# Fitting a nanobody to an anti-sigma factor antagonist

How can a binder cover nonpolar side chains while also satisfying the charged and polar groups beside them? That is the problem posed by this largely helical site on an anti-sigma factor antagonist from Micromonosporaceae. All structures and outcomes here come from computation, and none has been measured.

Target sequence, possibly a single domain: MDNAPAAQGRPRLRIAVEKVGPDEVTVSVRGELDLATADQLRSAISALLNRGAVTCIGLDLRGLDFIDSTGIGTLVVAQRICQQVGVKLRLTAVNAFAARILGVVGVDDSLGLPPAHPDTVDLVGVD

Starting nanobody: QVQLVESGGGLVQPGRSLRLSCAASGYSLTILLMAWYRQAPGKQRELVASIVSPRYIKYADSVKGRFTISRDNGKNTVYLQMNSLKPEDTAVYYCNVDLPLYWGQGTQVTVSS

Backbone model:
């Protein structure tokens, strides 16, 4: 399954933006956040901040399958910049994989990592 | 690698104006925030102004109402219009992008009679 033949057209990163309040949006990140895809997330956040009227951006990482140092750096930069301009950037949902990675690198506190729910499926253990 | 080139500094009398500019290059990702910092001799480097967009701008209290930050989408260039300059504004001015991990040489602003 993971050795797909030369077929393409499946995006490695999918970002969805949903308005959840008058000044609040949720950005859902699914797939792989790495050197090749990180600018998609930065561009999405840039577009939100350019529109104005946003005071809270929630990140939903339940669909995150992979993240590297560039992806982690993107999250850190986005949080610090939002904080500097008075926009709250926080994690609204994570899977067990994302929670572990972000906790290991020490960025969970700055992003407001929600606690892992006991009933959450452990994506690392589903093989 | 990121390169930051500041320009527009000089020696001016109190009450006059200067316009600084800074181009950032070597940065392949979308720049979210651009900023100006300054450092006077013997003092810590401090944030002067930062901009994400015209609706998300922050100024240090000491420059509010006198300085205006702006940026040029697509050129990765940030500007600082400094009006009503005071001797206390004398410093080396530095620009930066996103996180201040790298510093250029800066541009000297001297406000003196």
């Amino acid at each position: 399954m993971d050795n797909a033949p030369a077929a393409q057209g499946r995006p490695r990163l999918r970002i969805a933006v949903e308005k959840v309040g008058p000044d609040e949006v949720t950005v859902s990140v699914r797939g792989e956040l790495d050197l090749a895809t990180a600018d998609q997330l930065r561009s999405a956040i840039s577009a939100l901040l350019n529109r104005g009227a946003v005071t809270c951006i929630g990140l939903d990482l339940r669909g995150l399958d992979f993240i590297d140092s560039t992806g982690i750096g993107t999250l850190v930069v986005a949080q610090r910049i939002c904080q500097q301009v008075g926009v709250k950037l926080r994690l609204t949902a994570v899977n067990a994989f994302a929670a572990r990675i972000l906790g290991v690198v020490g960025v969970d506190d700055s992003l407001g990592l929600p606690p892992a729910h006991p009933d959450t499926v452990d994506l690392v253990g589903v093989d | 690698q990121v390169q930051l080139v500041e320009s527009g500094g000089g020696l001016v009398q109190p009450g006059r104006s200067l316009r600084l500019s800074c181009a950032a290059s070597g940065y392949s990702l979308t720049i979210l925030l651009m900023a100006w910092y300054r450092q006077a001799p013997g003092k810590q480097r401090e944030l002067v102004a930062s901009i994400v967009s015209p609706r998300y701008i922050k100024y240090a209290d000491s420059v509010k109402g006198r300085f205006t930050i702006s940026r040029d989408n697509g050129k990765n260039t940030v500007y600082l219009q400094m009006n009503s300059l005071k001797p206390e504004d004398t410093a080396v001015y530095y620009c930066n992008v996103d996180l201040p991990l790298y510093w250029g040489q800066g541009t000297q602003v001297t406000v003196s009679s």

Numbering is sequential along each chain, rather than following an antibody scheme. Replacements are always in the nanobody, and each trial is compared with the baseline, the best design so far.

## CDR1 and the CDR2 loop

What do Y27R, L29F and L32F do together? Predicted affinity decreases sharply. In the baseline, Y27 hydrogen-bonds to target R42, L29 touches target D39 and R42, and L32 lies against target S46, A78 and I81. The variant cannot be placed reliably, but charge repulsion or crowding may contribute.

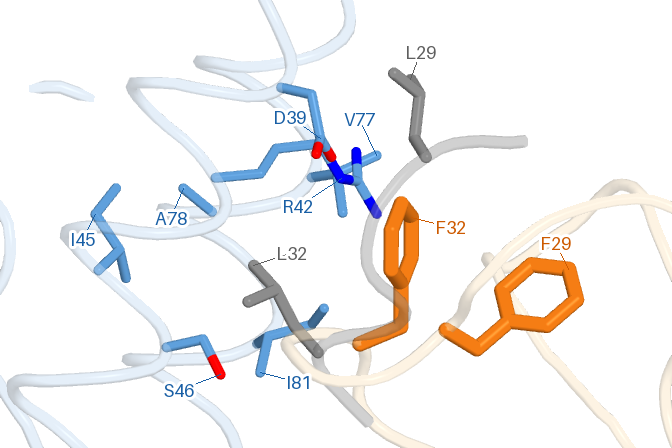
L32F and L29F on the earlier pose near target D39, R42 and I81, with old side chains gray, new ones orange and target residues blue. In every panel, a dashed line is a polar contact in that particular model; the text follows the consensus of the predictions, so the two can differ.

How do S53A and P54E fare? The pair is predicted to bind better and becomes the baseline. A53 gives up serine's hydrogen bond to the backbone of target L49, but E54 gains a backbone hydrogen bond with target N50, where proline made no steady contact. Removing proline frees a backbone NH, which may explain the gain.

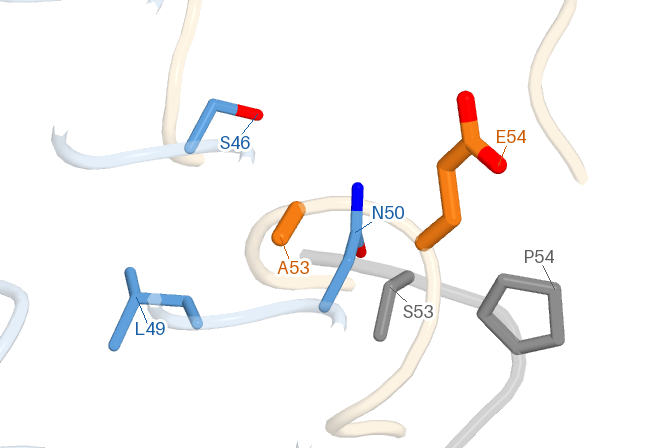
S53A and P54E near target S46, L49 and N50, with the old binder laid onto the new pose.

What about T30R with R55G? The predicted effect is strongly negative, and the binding arrangement becomes uncertain. T30 hydrogen-bonds to target D39, R42 and S43, a close network that a long arginine may not fit. Glycine removes the side chain with which R55 meets target N50 and G52.

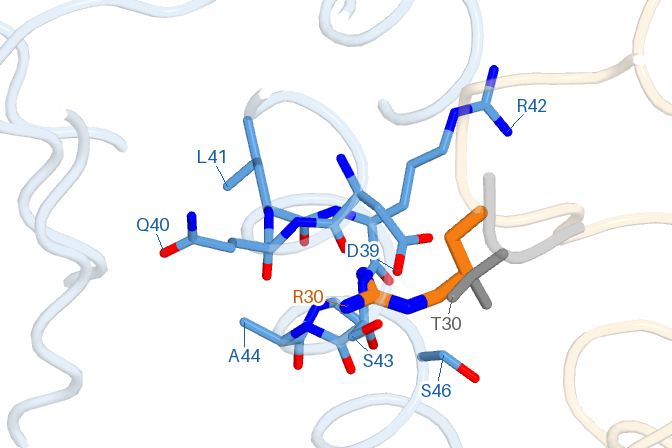
T30R on the earlier pose near target D39, R42 and S43.

## The nonpolar patch and CDR3

Can L32H and L99R take over from two leucines? They underperform badly in silico, yielding no dependable pose. L32 covers target I45, S46 and I81, while L99 touches target V77. Polar replacements plausibly suit this mostly greasy surface less well.

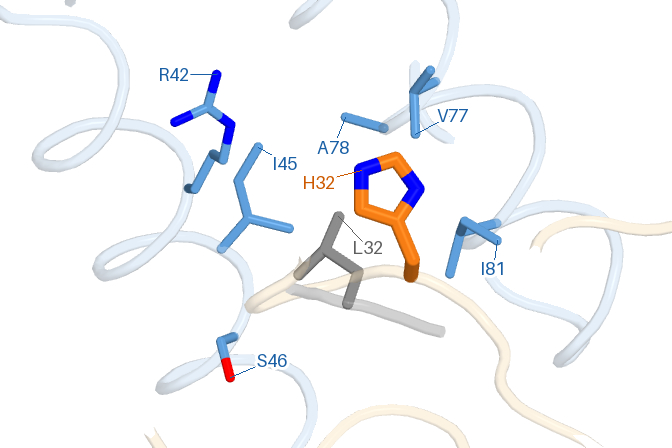
L32H beside target I45, S46 and I81.

What follows from L99Y and P100G? Predicted affinity increases, and both are carried forward. Y99 trades leucine's contact with target V77 for target R80 and I81, and hydrogen-bonds to target Q84, as the nanobody's S50 now also does. Position 100 has no steady contact either way, though glycine may help the loop adjust.

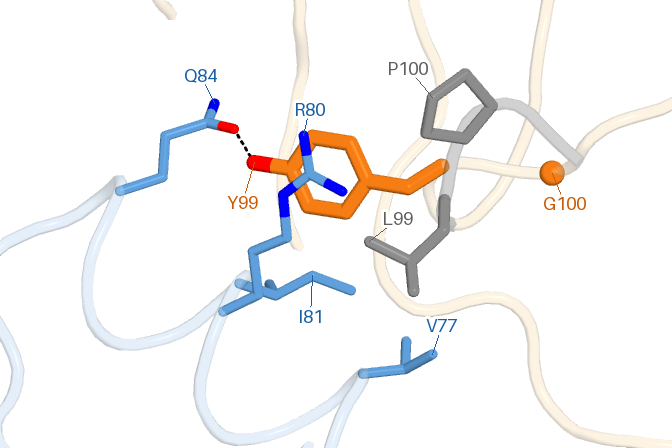
L99Y and P100G near target V77, R80, I81 and Q84.

## Contacts across the three loops

How does the set T30S, R55N and Y56R compare? It is predicted to bind much worse. S30 keeps a hydrogen bond to target D39 but loses the one to target S43, and N55 only grazes target N50, which arginine bonded to. R56 still touches target L49 and V85 and adds a hydrogen bond to the L49 backbone, apparently too little compensation.

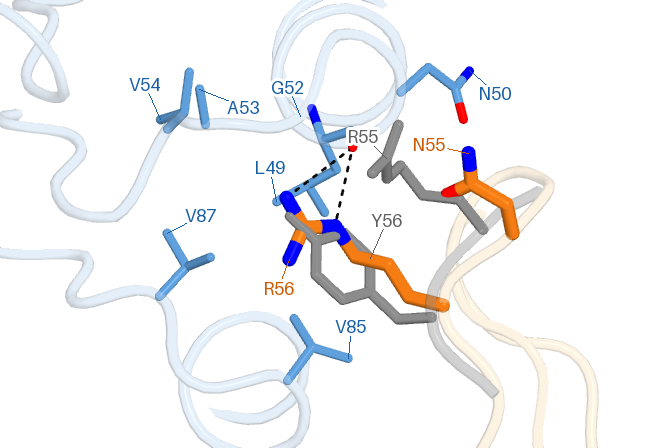
Y56R and R55N near target L49, N50 and V85.

What happens with L32I, R55Y and Y99W? Predicted affinity falls steeply, with no trustworthy pose. Isoleucine branches closer to the backbone than leucine, which may spoil the fit against target I81. R55's bond to target N50 and Y99's bond to target Q84 are also at stake.

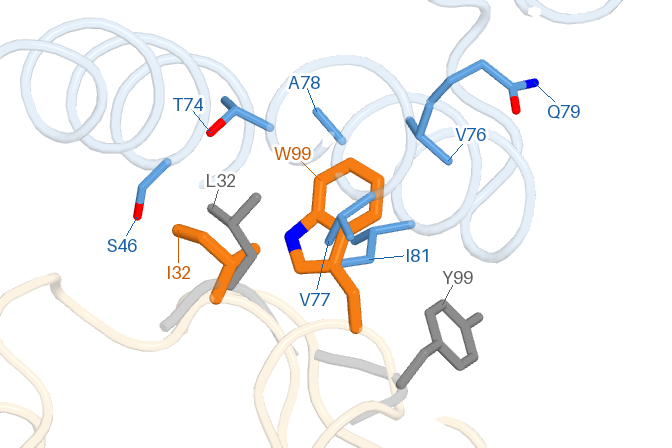
Y99W and L32I on the earlier pose near target S46, V77 and I81.

What do A53V, E54R and Y99M change? Predicted affinity is about level, so the baseline stays. V53 meets target S46, L49 and N50 more fully than alanine, while M99 touches target R80, I81 and Q84 without tyrosine's hydrogen bond. Position 54 keeps its backbone bond to target N50 despite the charge reversal, suggesting that its side chain matters little.

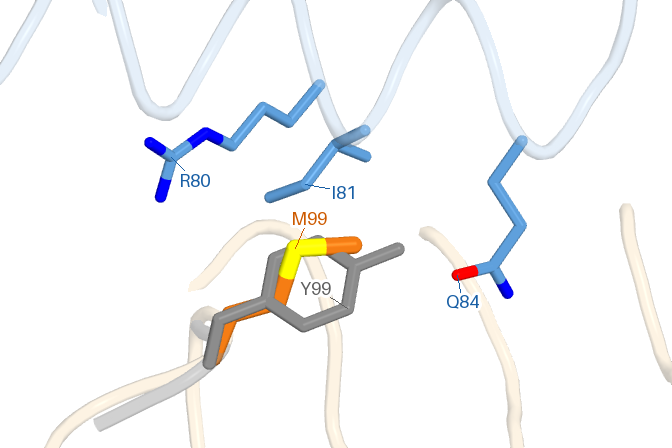
Y99M beside target R80, I81 and Q84.

And L29M with Y99N? The predicted effect is roughly neutral, and neither is kept. M29 adds target L35 to leucine's contacts with target A38, D39 and R42. N99 still hydrogen-bonds to target Q84 but leaves target R80 and I81, so gains and losses may cancel.

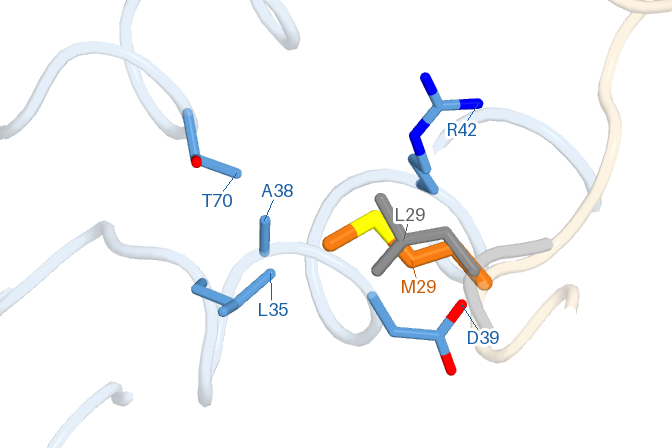
L29M near target L35, A38, D39 and R42.

Where do L29Y, L33S and D98T lead? The variant underperforms by a wide margin in silico, and its placement is unresolved. Tyrosine enlarges the side chain beside target D39, and serine offers less cover for target I81. Threonine cannot form D98's salt bridge with target R42, a plausible cost.

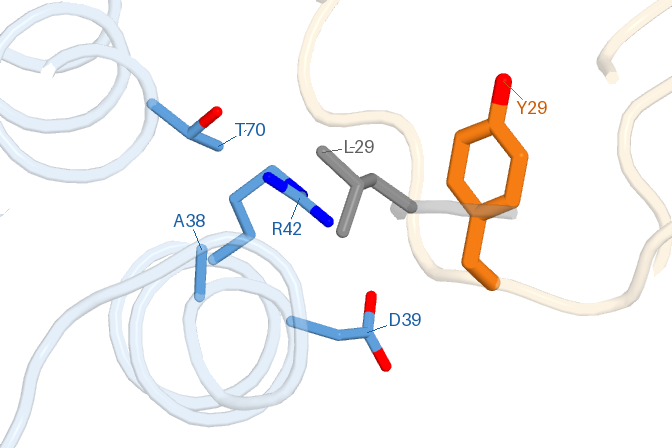
L29Y near target A38, D39 and R42.

What is the effect of L32G and V52S? The pair is predicted to bind far worse, without a credible pose. L32 and V52 both touch target I81, with V52 also reaching target V85. Glycine and serine would strip away much of that nonpolar cover.

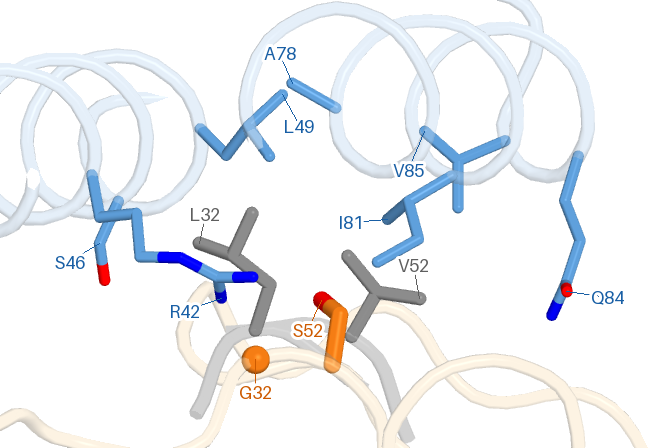
L32G and V52S on the earlier pose near target S46, I81 and V85.

How do S28T, L29W and E54N perform? They outperform the baseline in silico, and all three are carried forward. T28 loses serine's faint contact with target D39, W29 rests against target D39 and R42, and N54 keeps the backbone bond to target N50. Tryptophan's broad ring may suit the arginine, but the contacts do not clearly explain the gain.

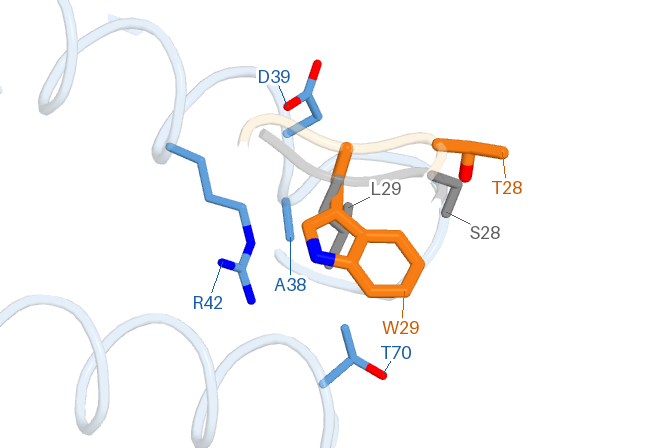
L29W and S28T near target A38, D39 and R42.

## Around target I81 and V85

What comes of L32Q and Y99Q? The predicted effect is heavily negative, and no convincing pose emerges. Both L32 and Y99 touch target I81, and burying an amide against that hydrocarbon would probably be costly, especially at position 32, which also faces target I45.

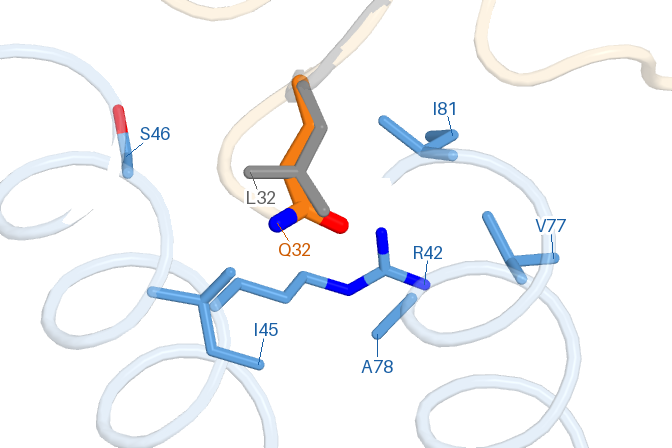
L32Q on the earlier pose near target I45, S46 and I81.

How does the interface respond to V52A, Y56I and Y99F? Predicted affinity decreases greatly. The nanobody shifts: A52 loses target I81, I56 loses target L49, and F99 lacks the hydroxyl that bonded to target Q84. N54's backbone bond to target N50 also disappears, so trimming these side chains seems to unsettle their neighbors.

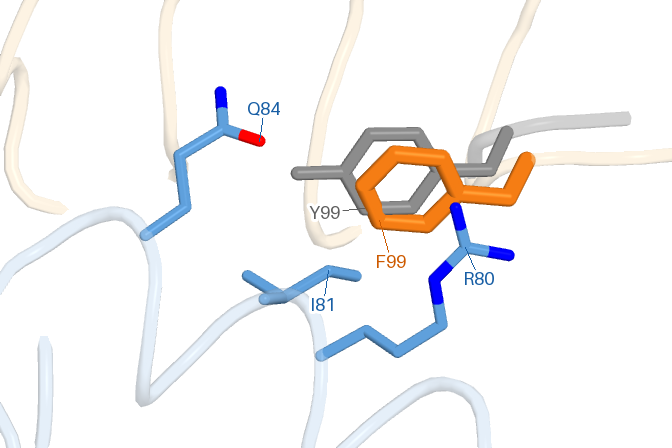
Y99F beside target R80, I81 and Q84.

What about Y56L and Y99K? This variant is predicted to bind much worse and cannot be positioned with confidence. Leucine may not span target L49 and V85 as tyrosine does, and lysine would bring a positive charge near target R80.

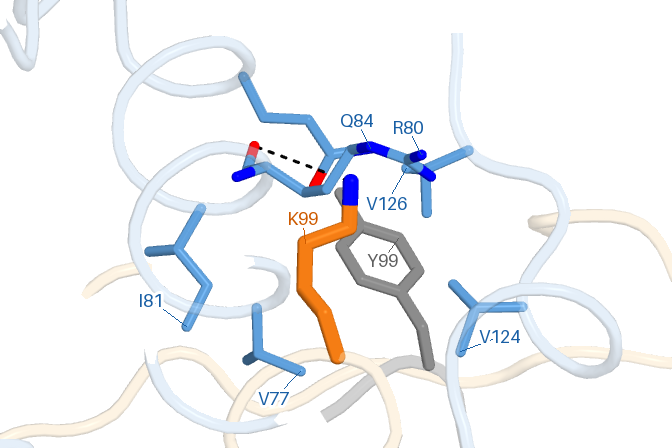
Y99K near target R80, I81 and Q84.

How do Y56H, D98E and Y99S compare? Predicted affinity decreases. H56 retains target L49 and V85 and bonds to the L49 backbone, while E98 preserves the salt bridge with target R42. S99 loses tyrosine's steady contacts, and the nanobody's S50 lets go of target Q84, which may account for the decline.

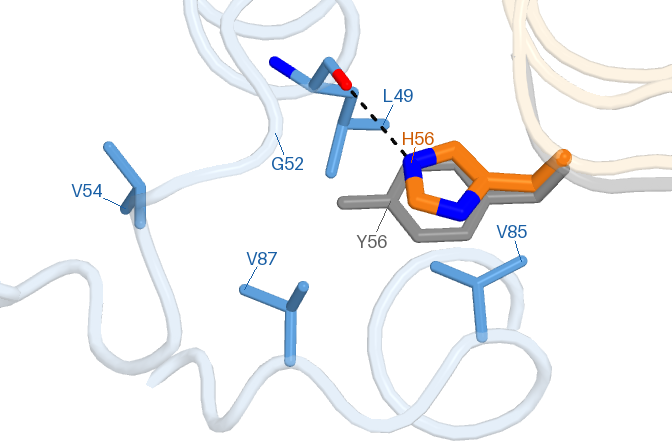
Y56H near target L49, V85 and V87.

What do T30Y and L32I do? They underperform severely in silico. Y30 keeps a backbone bond to target D39 but trades threonine's side-chain bonds to target D39 and S43 for one to target S46. I32 touches target R42 and I81, leaving target I45 and S46. Both original side chains appear to fit more closely.

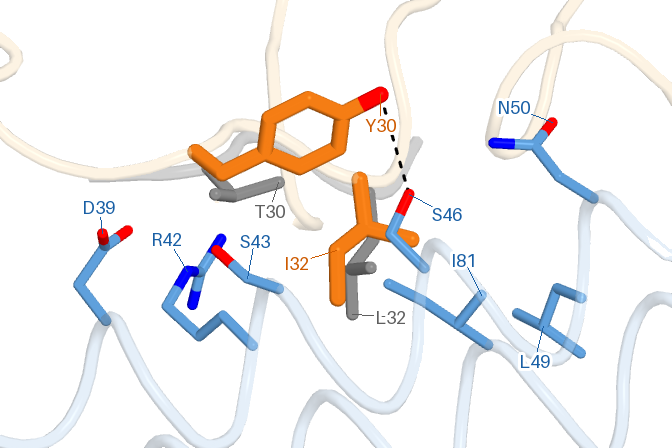
T30Y and L32I near target D39, S43, S46 and I81.

## The interface as a whole

The best design carries S28T, L29W, S53A, P54N, L99Y and P100G. It is predicted to bind far better than the start, with a confidently modelled interface.

Its sequence: QVQLVESGGGLVQPGRSLRLSCAASGYTWTILLMAWYRQAPGKQRELVASIVANRYIKYADSVKGRFTISRDNGKNTVYLQMNSLKPEDTAVYYCNVDYGLYWGQGTQVTVSS

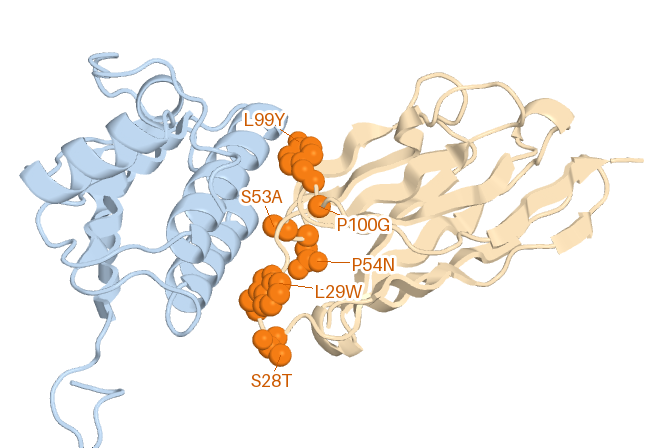
The final complex, with the target pale blue, the binder pale orange and side chains that differ from the start as orange spheres.

What does this target want? Every trial combines replacements, so preferences at single positions are inferences. The predictions favor nonpolar cover for target I45, L49, I81 and V85, supplied by the nanobody's L32, L33, V52 and Y56. Around that patch, they favor a small hydrogen-bonding threonine at 30 for target D39 and S43, an acid at 98 for target R42, and arginine at 55 beside target N50.

There is more latitude elsewhere. Position 29 accommodates leucine, methionine or tryptophan, and position 54 accepts varied side chains while its backbone bonds to target N50. Position 99 does well with a residue that reaches target Q84, such as tyrosine.

The predictions argue against bulk at 30, shrinking V52 or losing the charge at 98. They also discourage replacing L32, R55 or Y56, since every variant that does so is predicted to bind worse.